# Mutating a minibinder against a glutaredoxin domain protein

The target is a glutaredoxin domain-containing protein from an Actinomycetota bacterium: MSDVTVYSTRLCPYCFQARRLLRRHGVEWEEHRLSRRSRERLAELSQGGRTFPQVLIDGRSVGGFAELRGLDRDGTLRQMLGRA

The starting design is a 93-residue minibinder: SLEEKIRKKFREILESFFEQFKDNARPIFGIPSMSKEEVVDLALENFWKFLELIEEEEEEDEDYFSKEEVEAFKRLFQENKEEIRELFKKYLQ

Modelled complex:
């Protein structure tokens, strides 16, 4: 239903936690692994994010894991995924 | 050797974790009652919790961590905790 994209990198602890969070919502996502040195490309793809991971929902950047966790904790993520 | 590869991966994930912890710890640094030493202790606690989390998950992605690697990471952390603490303290400067 919702289109979820994750930009990740190698050996990335918070990327792991983001995936786990998304799995708990029963969401599938498209994942693209970038080099850690690709910060400018990451920023272009994620509307300004320069750290890994970066998460987009329906083409809109929600930020990294801290932002994703915040949206989950306040119930906004469920609304964004269309399964309130 | 295998041991050398594991130690290199361990260093890489420590550095990655601390970089990401620092990026996500802005609200923590704004807490008036926490010293730099307390922030480092929190980082160590969160790194251990991360190792426990990846140990609990089945491997679904070949590019991440095997169970043997996670066991080695936990052993290396426990054996080198004070050196790791000093590394994190220096990174905060």
């Amino acid at each position: 239903m919702s289109d979820v994209t994750v930009y990740s990198t190698r050996l990335c602890p918070y990327c792991f936690q983001a995936r786990r969070l998304l799995r708990r919502h029963g969401v599938e996502w498209e994942e693209h692994r970038l080099s850690r040195r690709s910060r400018e490309r990451l920023a272009e793809l994620s509307q300004g994010g320069r750290t890994f991971p970066q998460v987009l929902i329906d083409g809109r950047s929600v930020g990294g894991f801290a932002e994703l966790r915040g949206l989950d904790r306040d119930g906004t993520l469920r609304q964004m995924l269309g399964r309130a | 050797s295998l041991e050398e590869k594991i130690r290199k991966k361990f260093r890489e994930i420590l550095e990655s974790f601390f970089e990401q912890f620092k990026d996500n710890a802005r609200p923590i640094f704004g807490i008036p009652s926490m010293s730099k030493e307390e922030v480092v202790d929190l980082a160590l606690e969160n790194f251990w919790k991360f190792l426990e989390l990846i140990e609990e998950e089945e491997e679904e992605d070949e590019d991440y961590f095997s169970k043997e690697e996670v066991e080695a990471f936990k052993r290396l952390f426990q054996e080198n905790k004070e050196e790791i603490r000093e590394l994190f303290k220096k990174y905060l400067q």

The site combines an exposed, largely nonpolar stretch of the target, including Leu11, Pro13, Tyr14 and Phe16, with nearby arginines such as Arg20, Arg36 and Arg39. The binder's first helix runs past Leu11, Pro13 and Tyr14, while its second faces Phe16.

All structures and effects below are unverified predictions from a structural model. Each mutant is built on, and compared with, the best design so far, called the baseline.

## Leucine 53 to arginine

With leucine 53 changed to arginine, the binder is expected to bind less tightly. Leu53, in the second helix, rests against the target's Phe16 and Arg20, whereas the mutant has no reliable placement. Arginine probably suits neither the nonpolar ring nor the neighboring positive charge.

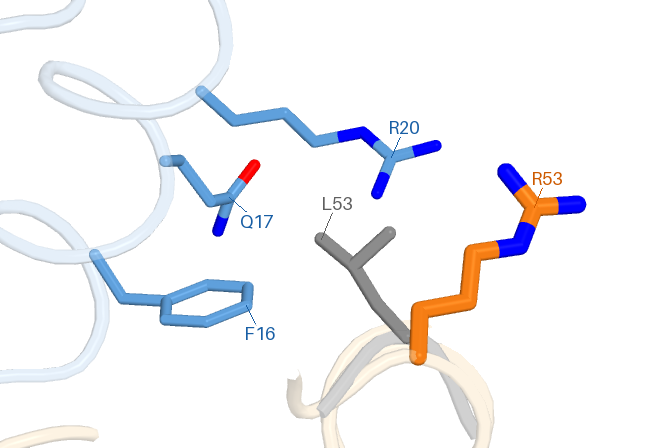
Leucine 53 to arginine, overlaid on the baseline pose near target Phe16, Gln17 and Arg20, with the old side chain gray, the new one orange and target residues blue. Dashes in these pictures mark polar contacts in a single prediction; the text follows the consensus of the predictions, so the two can differ.

## Phenylalanine 21 to glutamine

If glutamine replaces phenylalanine 21, the target is predicted to find the binder a looser partner. This first-helix ring only grazes the target's Tyr14, yet the mutant's position becomes uncertain. So faint a contact explains little; the ring may support the binder's own fold.

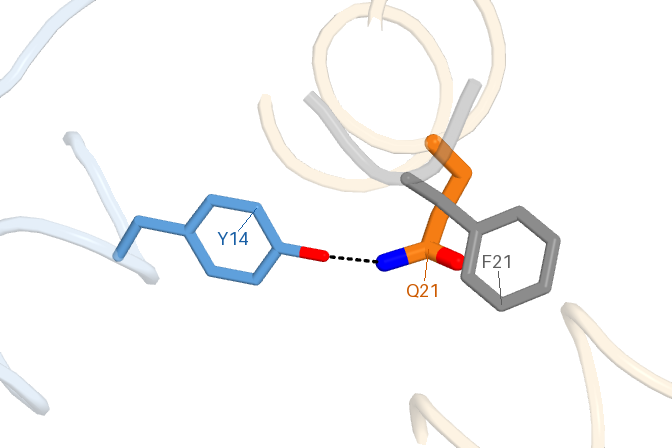
Phenylalanine 21 to glutamine, beside target Tyr14.

## Leucine 53 to lysine

Changing leucine 53 to lysine leaves the modelled hold on the target looser. No dependable arrangement replaces leucine's packing on the target's Phe16 and Arg20. Lysine is slimmer than arginine but also positive, which suggests that charge is a shared problem.

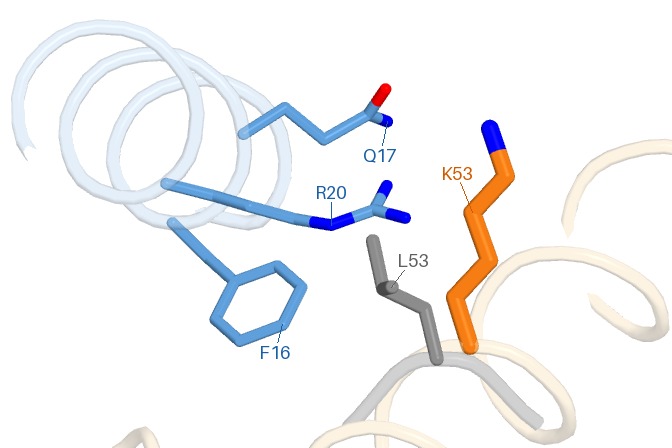
Leucine 53 to lysine, near target Phe16, Gln17 and Arg20.

## Isoleucine 54 to serine

The isoleucine 54 to serine mutant shows reduced predicted binding. Ile54 lies against the target's Phe16 from the second helix, and the mutant cannot be placed with confidence. Small, polar serine presumably offers that ring too little nonpolar surface.

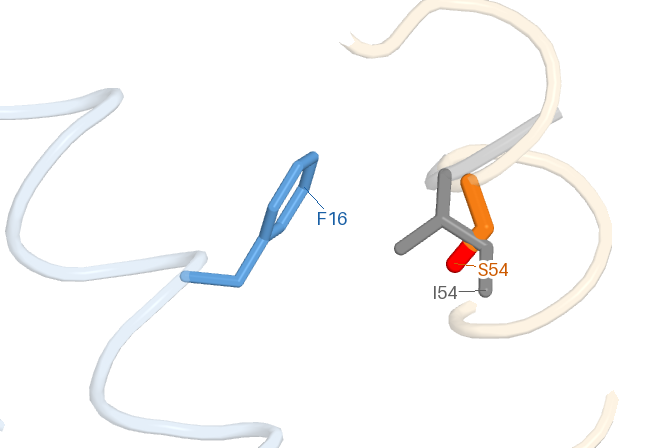
Isoleucine 54 to serine, overlaid on the baseline pose beside target Phe16.

## Phenylalanine 50 to leucine and phenylalanine 65 to tyrosine

With phenylalanine 50 changed to leucine and phenylalanine 65 to tyrosine, the binder is expected to bind less tightly. In the baseline, second-helix Phe50 covers the target's Pro13 and Phe16, and the binder's Phe65, in a loop, touches the target's Leu11. The mutant's docking is unclear. Either the lost ring or the added hydroxyl could disturb this nonpolar packing.

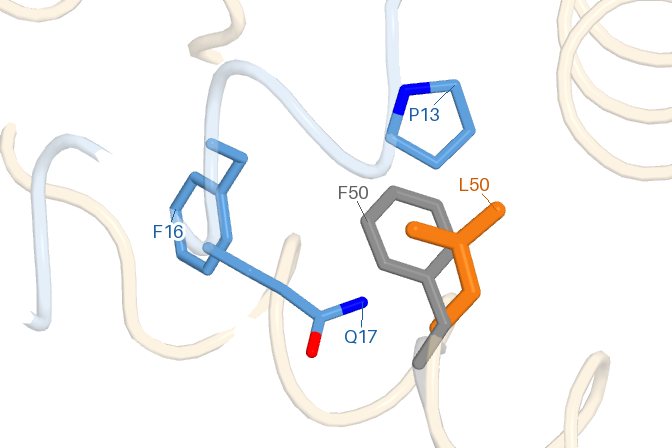
Phenylalanine 50 to leucine, overlaid on the baseline pose near target Pro13, Phe16 and Gln17.

## Glutamine 20 to valine and phenylalanine 50 to tryptophan

If valine replaces glutamine 20 and tryptophan replaces phenylalanine 50, the target is predicted to find the binder a looser partner. Gln20, in the first helix, leans on the target's Tyr14 and hydrogen-bonds to its backbone. Valine cannot make that bond, and tryptophan may crowd the target's Pro13 and Phe16. No trustworthy pose emerges, and neither mutation can be singled out.

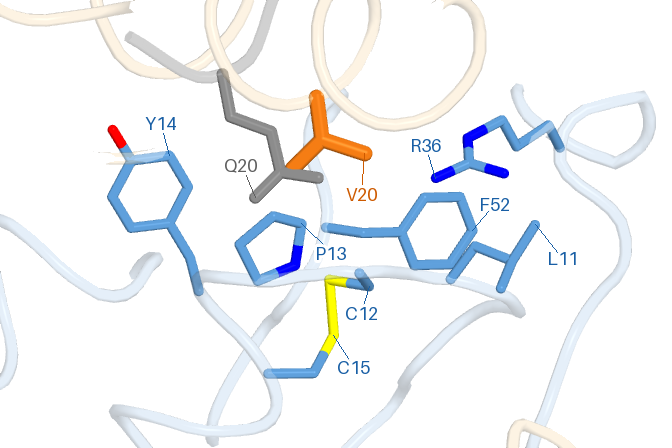
Glutamine 20 to valine, near target Leu11 through Cys15, Arg36 and Phe52.

## Asparagine 24 to alanine

Changing asparagine 24 to alanine leaves the predicted hold about as it was. From the first helix, Asn24 touches the target's Tyr14 and Ala66; alanine keeps only Tyr14, while the binder's Gln20 gains a hydrogen bond to the backbone of target Phe52. The amide appears dispensable here, but the baseline stays.

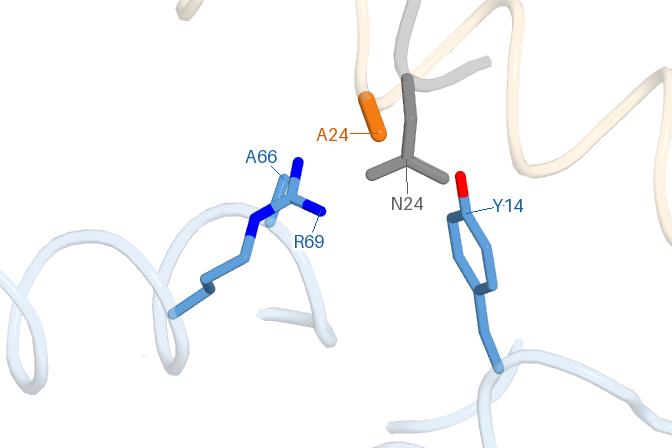
Asparagine 24 to alanine, near target Tyr14, Ala66 and Arg69.

## Asparagine 24 to methionine and glutamate 57 to isoleucine

The mutant with methionine for asparagine 24 and isoleucine for glutamate 57 shows reduced predicted binding. Second-helix Glu57 originally lies on the target's Phe16 and forms a salt bridge with its Arg20. Isoleucine cannot supply that charge, and methionine may be too long beside the target's Tyr14 and Ala66. With the complex poorly defined, the cause remains open.

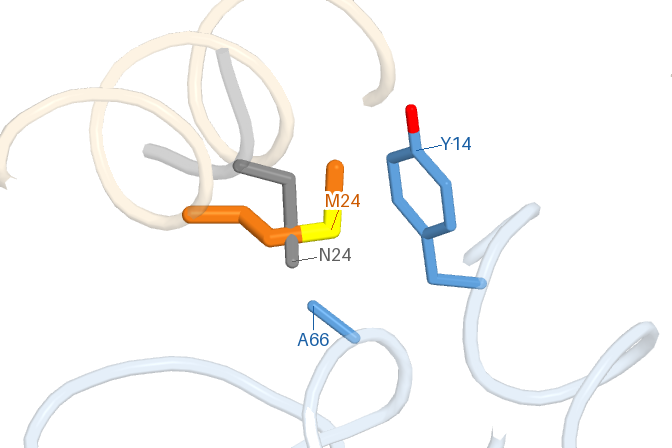
Asparagine 24 to methionine, near target Tyr14 and Ala66.

## Glutamate 57 to glycine

With glutamate 57 changed to glycine, the binder is expected to bind about as tightly. Glycine makes no lasting target contact, and the binder shifts. Its Gln20 trades the backbone hydrogen bond to target Tyr14 for one to Leu11, and settles against Cys12 and Pro13. The binder's Glu12 and Ile13 lose their packing on target Leu11 and Pro13, respectively.

The lost salt bridge therefore seems replaceable, and is unlikely by itself to explain the preceding mutant. The baseline is unchanged.

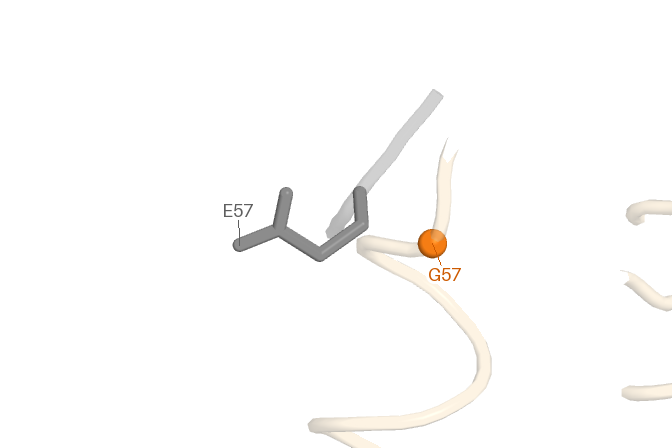
Glutamate 57 to glycine, with the old binder overlaid on the new pose and no target residue close enough to draw.

## Glutamine 20 to histidine

If histidine replaces glutamine 20, the target is predicted to find the binder a far tighter partner. The backbone hydrogen bond to target Tyr14 goes, but the ring nestles against Cys12, Pro13, Tyr14 and Phe52. A flat, partly polar ring plausibly fills this spot better than a flexible amide.

Elsewhere, the binder's Ser16 adds packing on target Leu11, and its Glu19 and Asp23 gain salt bridges to target Arg36 and Arg39, respectively. Binder Ile13 leaves target Pro13, Asn24 leaves Ala66, and Glu57 now pairs with Arg23 instead of Arg20. This mutant becomes the baseline.

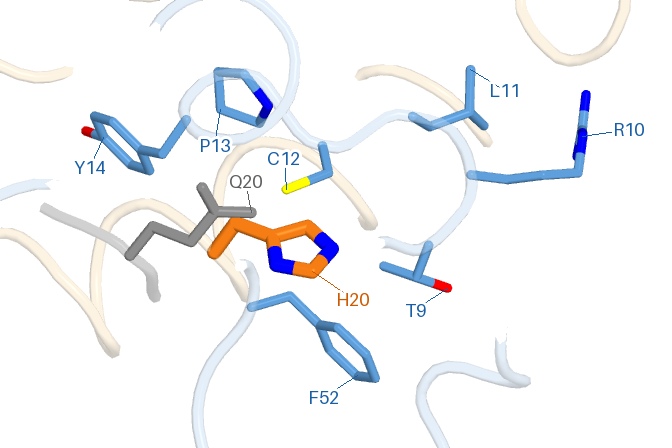
Glutamine 20 to histidine, near target Thr9 through Tyr14 and Phe52.

## Glutamate 57 to alanine and glutamate 62 to phenylalanine

Changing glutamate 57 to alanine and glutamate 62 to phenylalanine leaves the modelled hold far looser. Ala57 still touches the target's Phe16, and Phe62, in a loop, lies against its Arg33, but the salt bridges to Arg23 and Arg33 are gone. The binder's Ser16, Glu19 and His20 also lose their links to target Arg36, Arg39 and Phe52, respectively. Stripping negative charge from beside these arginines is a plausible cause, though the mutations' shares are unknown.

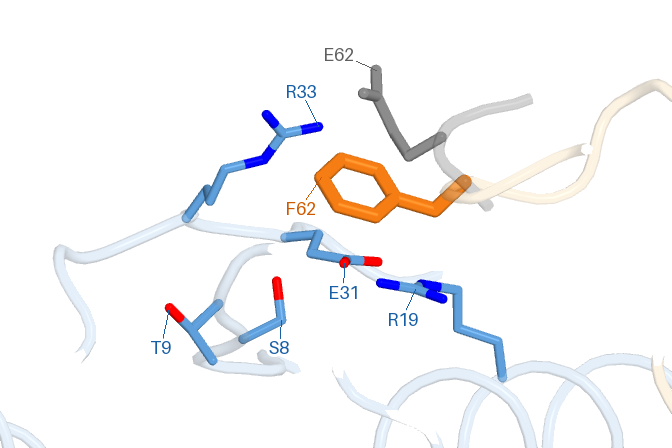
Glutamate 62 to phenylalanine, with the old binder overlaid on the new pose, near target Arg19, Glu31 and Arg33.

## Glutamate 56 to glutamine

The glutamate 56 to glutamine mutant shows essentially unchanged predicted binding. Second-helix Glu56 only brushes the target's Arg20, so its charge probably contributes little. Glutamine hydrogen-bonds to that arginine, while the binder's Ser16 loses its bond to target Arg36. The baseline keeps glutamate.

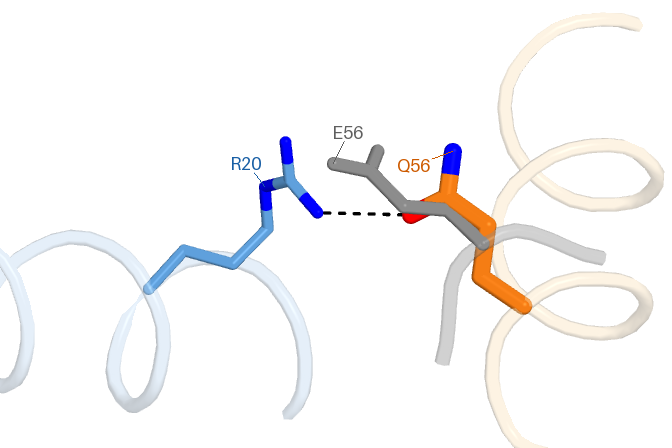
Glutamate 56 to glutamine, beside target Arg20.

## Serine 16 to tyrosine

With serine 16 changed to tyrosine, the binder is expected to bind less tightly. First-helix Ser16 sits against the target's Leu11, hydrogen-bonding to its backbone and to Arg36. Tyrosine instead contacts target Cys12, Tyr14 and Arg36 and bonds to the Phe52 backbone, and the binder shifts.

Binder Ile13 and Phe17 gain contacts with target Pro13 and Tyr14, respectively, but His20 comes off Cys12 and Pro13, and Glu19 loses its bridge to Arg36. The large ring seems to displace the histidine.

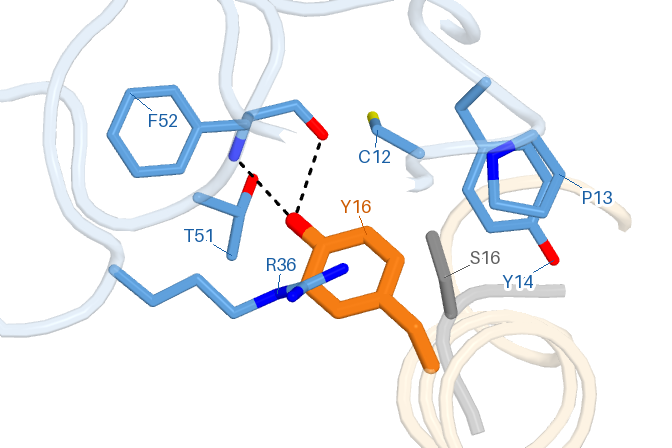
Serine 16 to tyrosine, with the old binder overlaid on the new pose, near target Cys12, Tyr14, Arg36 and Phe52.

## Isoleucine 13 to methionine and leucine 53 to lysine

If methionine replaces isoleucine 13 and lysine replaces leucine 53, the target is predicted to find the binder a far looser partner. In the baseline, first-helix Ile13 touches target Leu11, and Leu53 touches Phe16 and Arg20. The mutant finds no convincing position. Lysine alone was unfavorable earlier, making it the likelier cause; methionine's effect is unresolved.

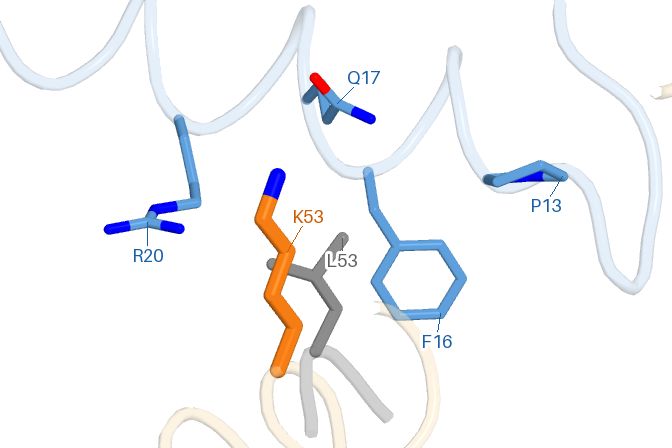
Leucine 53 to lysine, overlaid on the baseline pose near target Pro13, Phe16, Gln17 and Arg20.

## Phenylalanine 50 to methionine

Changing phenylalanine 50 to methionine leaves the predicted hold far looser. Phe50 now spans the target's Leu11, Cys12, Pro13 and Phe16, and without it the binding mode is uncertain. Methionine is also nonpolar, so the ring's size and shape probably matter, consistent with the earlier mutants carrying leucine or tryptophan here.

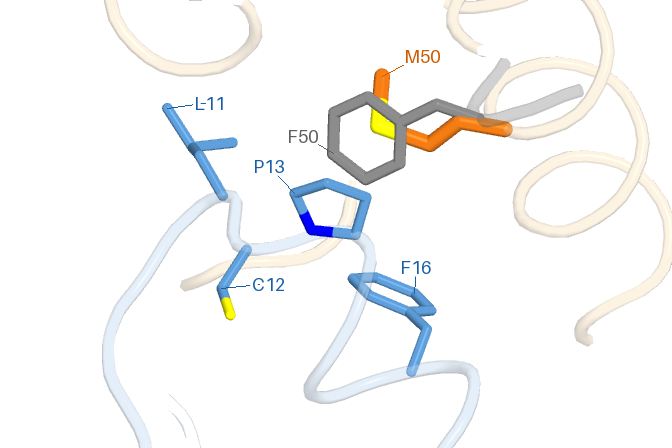
Phenylalanine 50 to methionine, overlaid on the baseline pose near target Leu11, Cys12, Pro13 and Phe16.

## Proline 27 to lysine

The proline 27 to lysine mutant shows improved predicted binding. First-helix Pro27 scarcely reaches the target's Ala66, whereas lysine forms a salt bridge with its Glu67. The binder's Asp61 also gains contact with target Phe16 and a bridge to Arg19. Unlike at position 53, the positive charge has an acidic partner, and removing proline may also steady the helix. This mutant becomes the baseline.

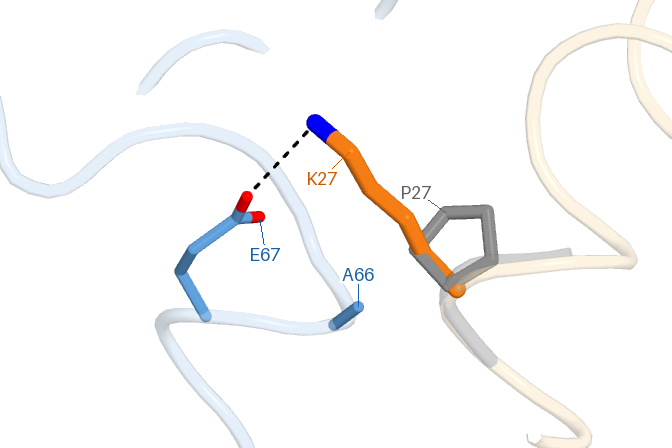
Proline 27 to lysine, near target Ala66 and Glu67.

## Isoleucine 28 to leucine and asparagine 46 to glutamine

With isoleucine 28 changed to leucine and asparagine 46 to glutamine, the binder is expected to bind more tightly. Like isoleucine, first-helix Leu28 lies against the target's Tyr14, Phe65 and Ala66, with its backbone hydrogen-bonded to Arg69. Position 46, in the second helix, makes no persistent target contact before or after.

Binder Lys27 gains packing on target Ala66, Asp61 leaves Phe16 and bridges to Arg33, and Glu62 loses its packing on Arg33. These changes do not clearly explain the gain or assign it to either mutation. Both are carried forward.

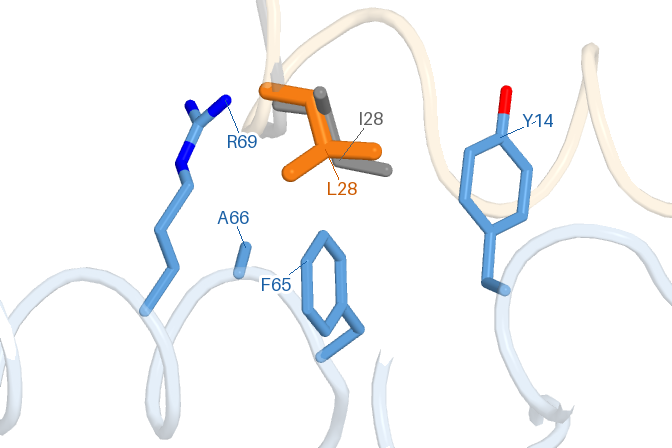
Isoleucine 28 to leucine, near target Tyr14, Phe65, Ala66 and Arg69.

## What this target wants from a binder

The best design carries His20, Lys27, Leu28 and Gln46. It has a confidently modelled interface and is predicted to bind far better than the starting design.

Its sequence is: SLEEKIRKKFREILESFFEHFKDNARKLFGIPSMSKEEVVDLALEQFWKFLELIEEEEEEDEDYFSKEEVEAFKRLFQENKEEIRELFKKYLQ

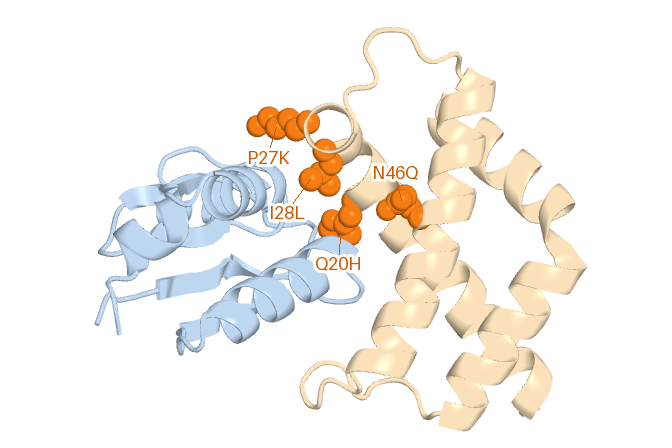
The final complex, with the target pale blue, the binder pale orange and the side chains that differ from the start as orange spheres.

The predictions favor a nonpolar center, with binder Phe50 across target Leu11, Cys12, Pro13 and Phe16, and binder Leu53 and Ile54 against Phe16. Along the first helix, they favor histidine at 20 against target Cys12, Pro13, Tyr14 and Phe52, a small serine at 16, and a nonpolar side chain at 28 beside Tyr14.

Around this center, they favor complementary charge. Binder Glu19 and Asp23 meet target Arg36 and Arg39, Glu57 and Glu59 meet Arg23, Asp61 and Glu62 meet Arg33, and Lys27 meets Glu67. Binder positions 24, 56 and 57 each tolerate the single mutation tried there.

On the binder, the predictions argue against positive charge at 53, a small polar residue at 54, a bulky ring at 16, replacing Phe21 or Phe50, and swapping both Glu57 and Glu62 for nonpolar residues.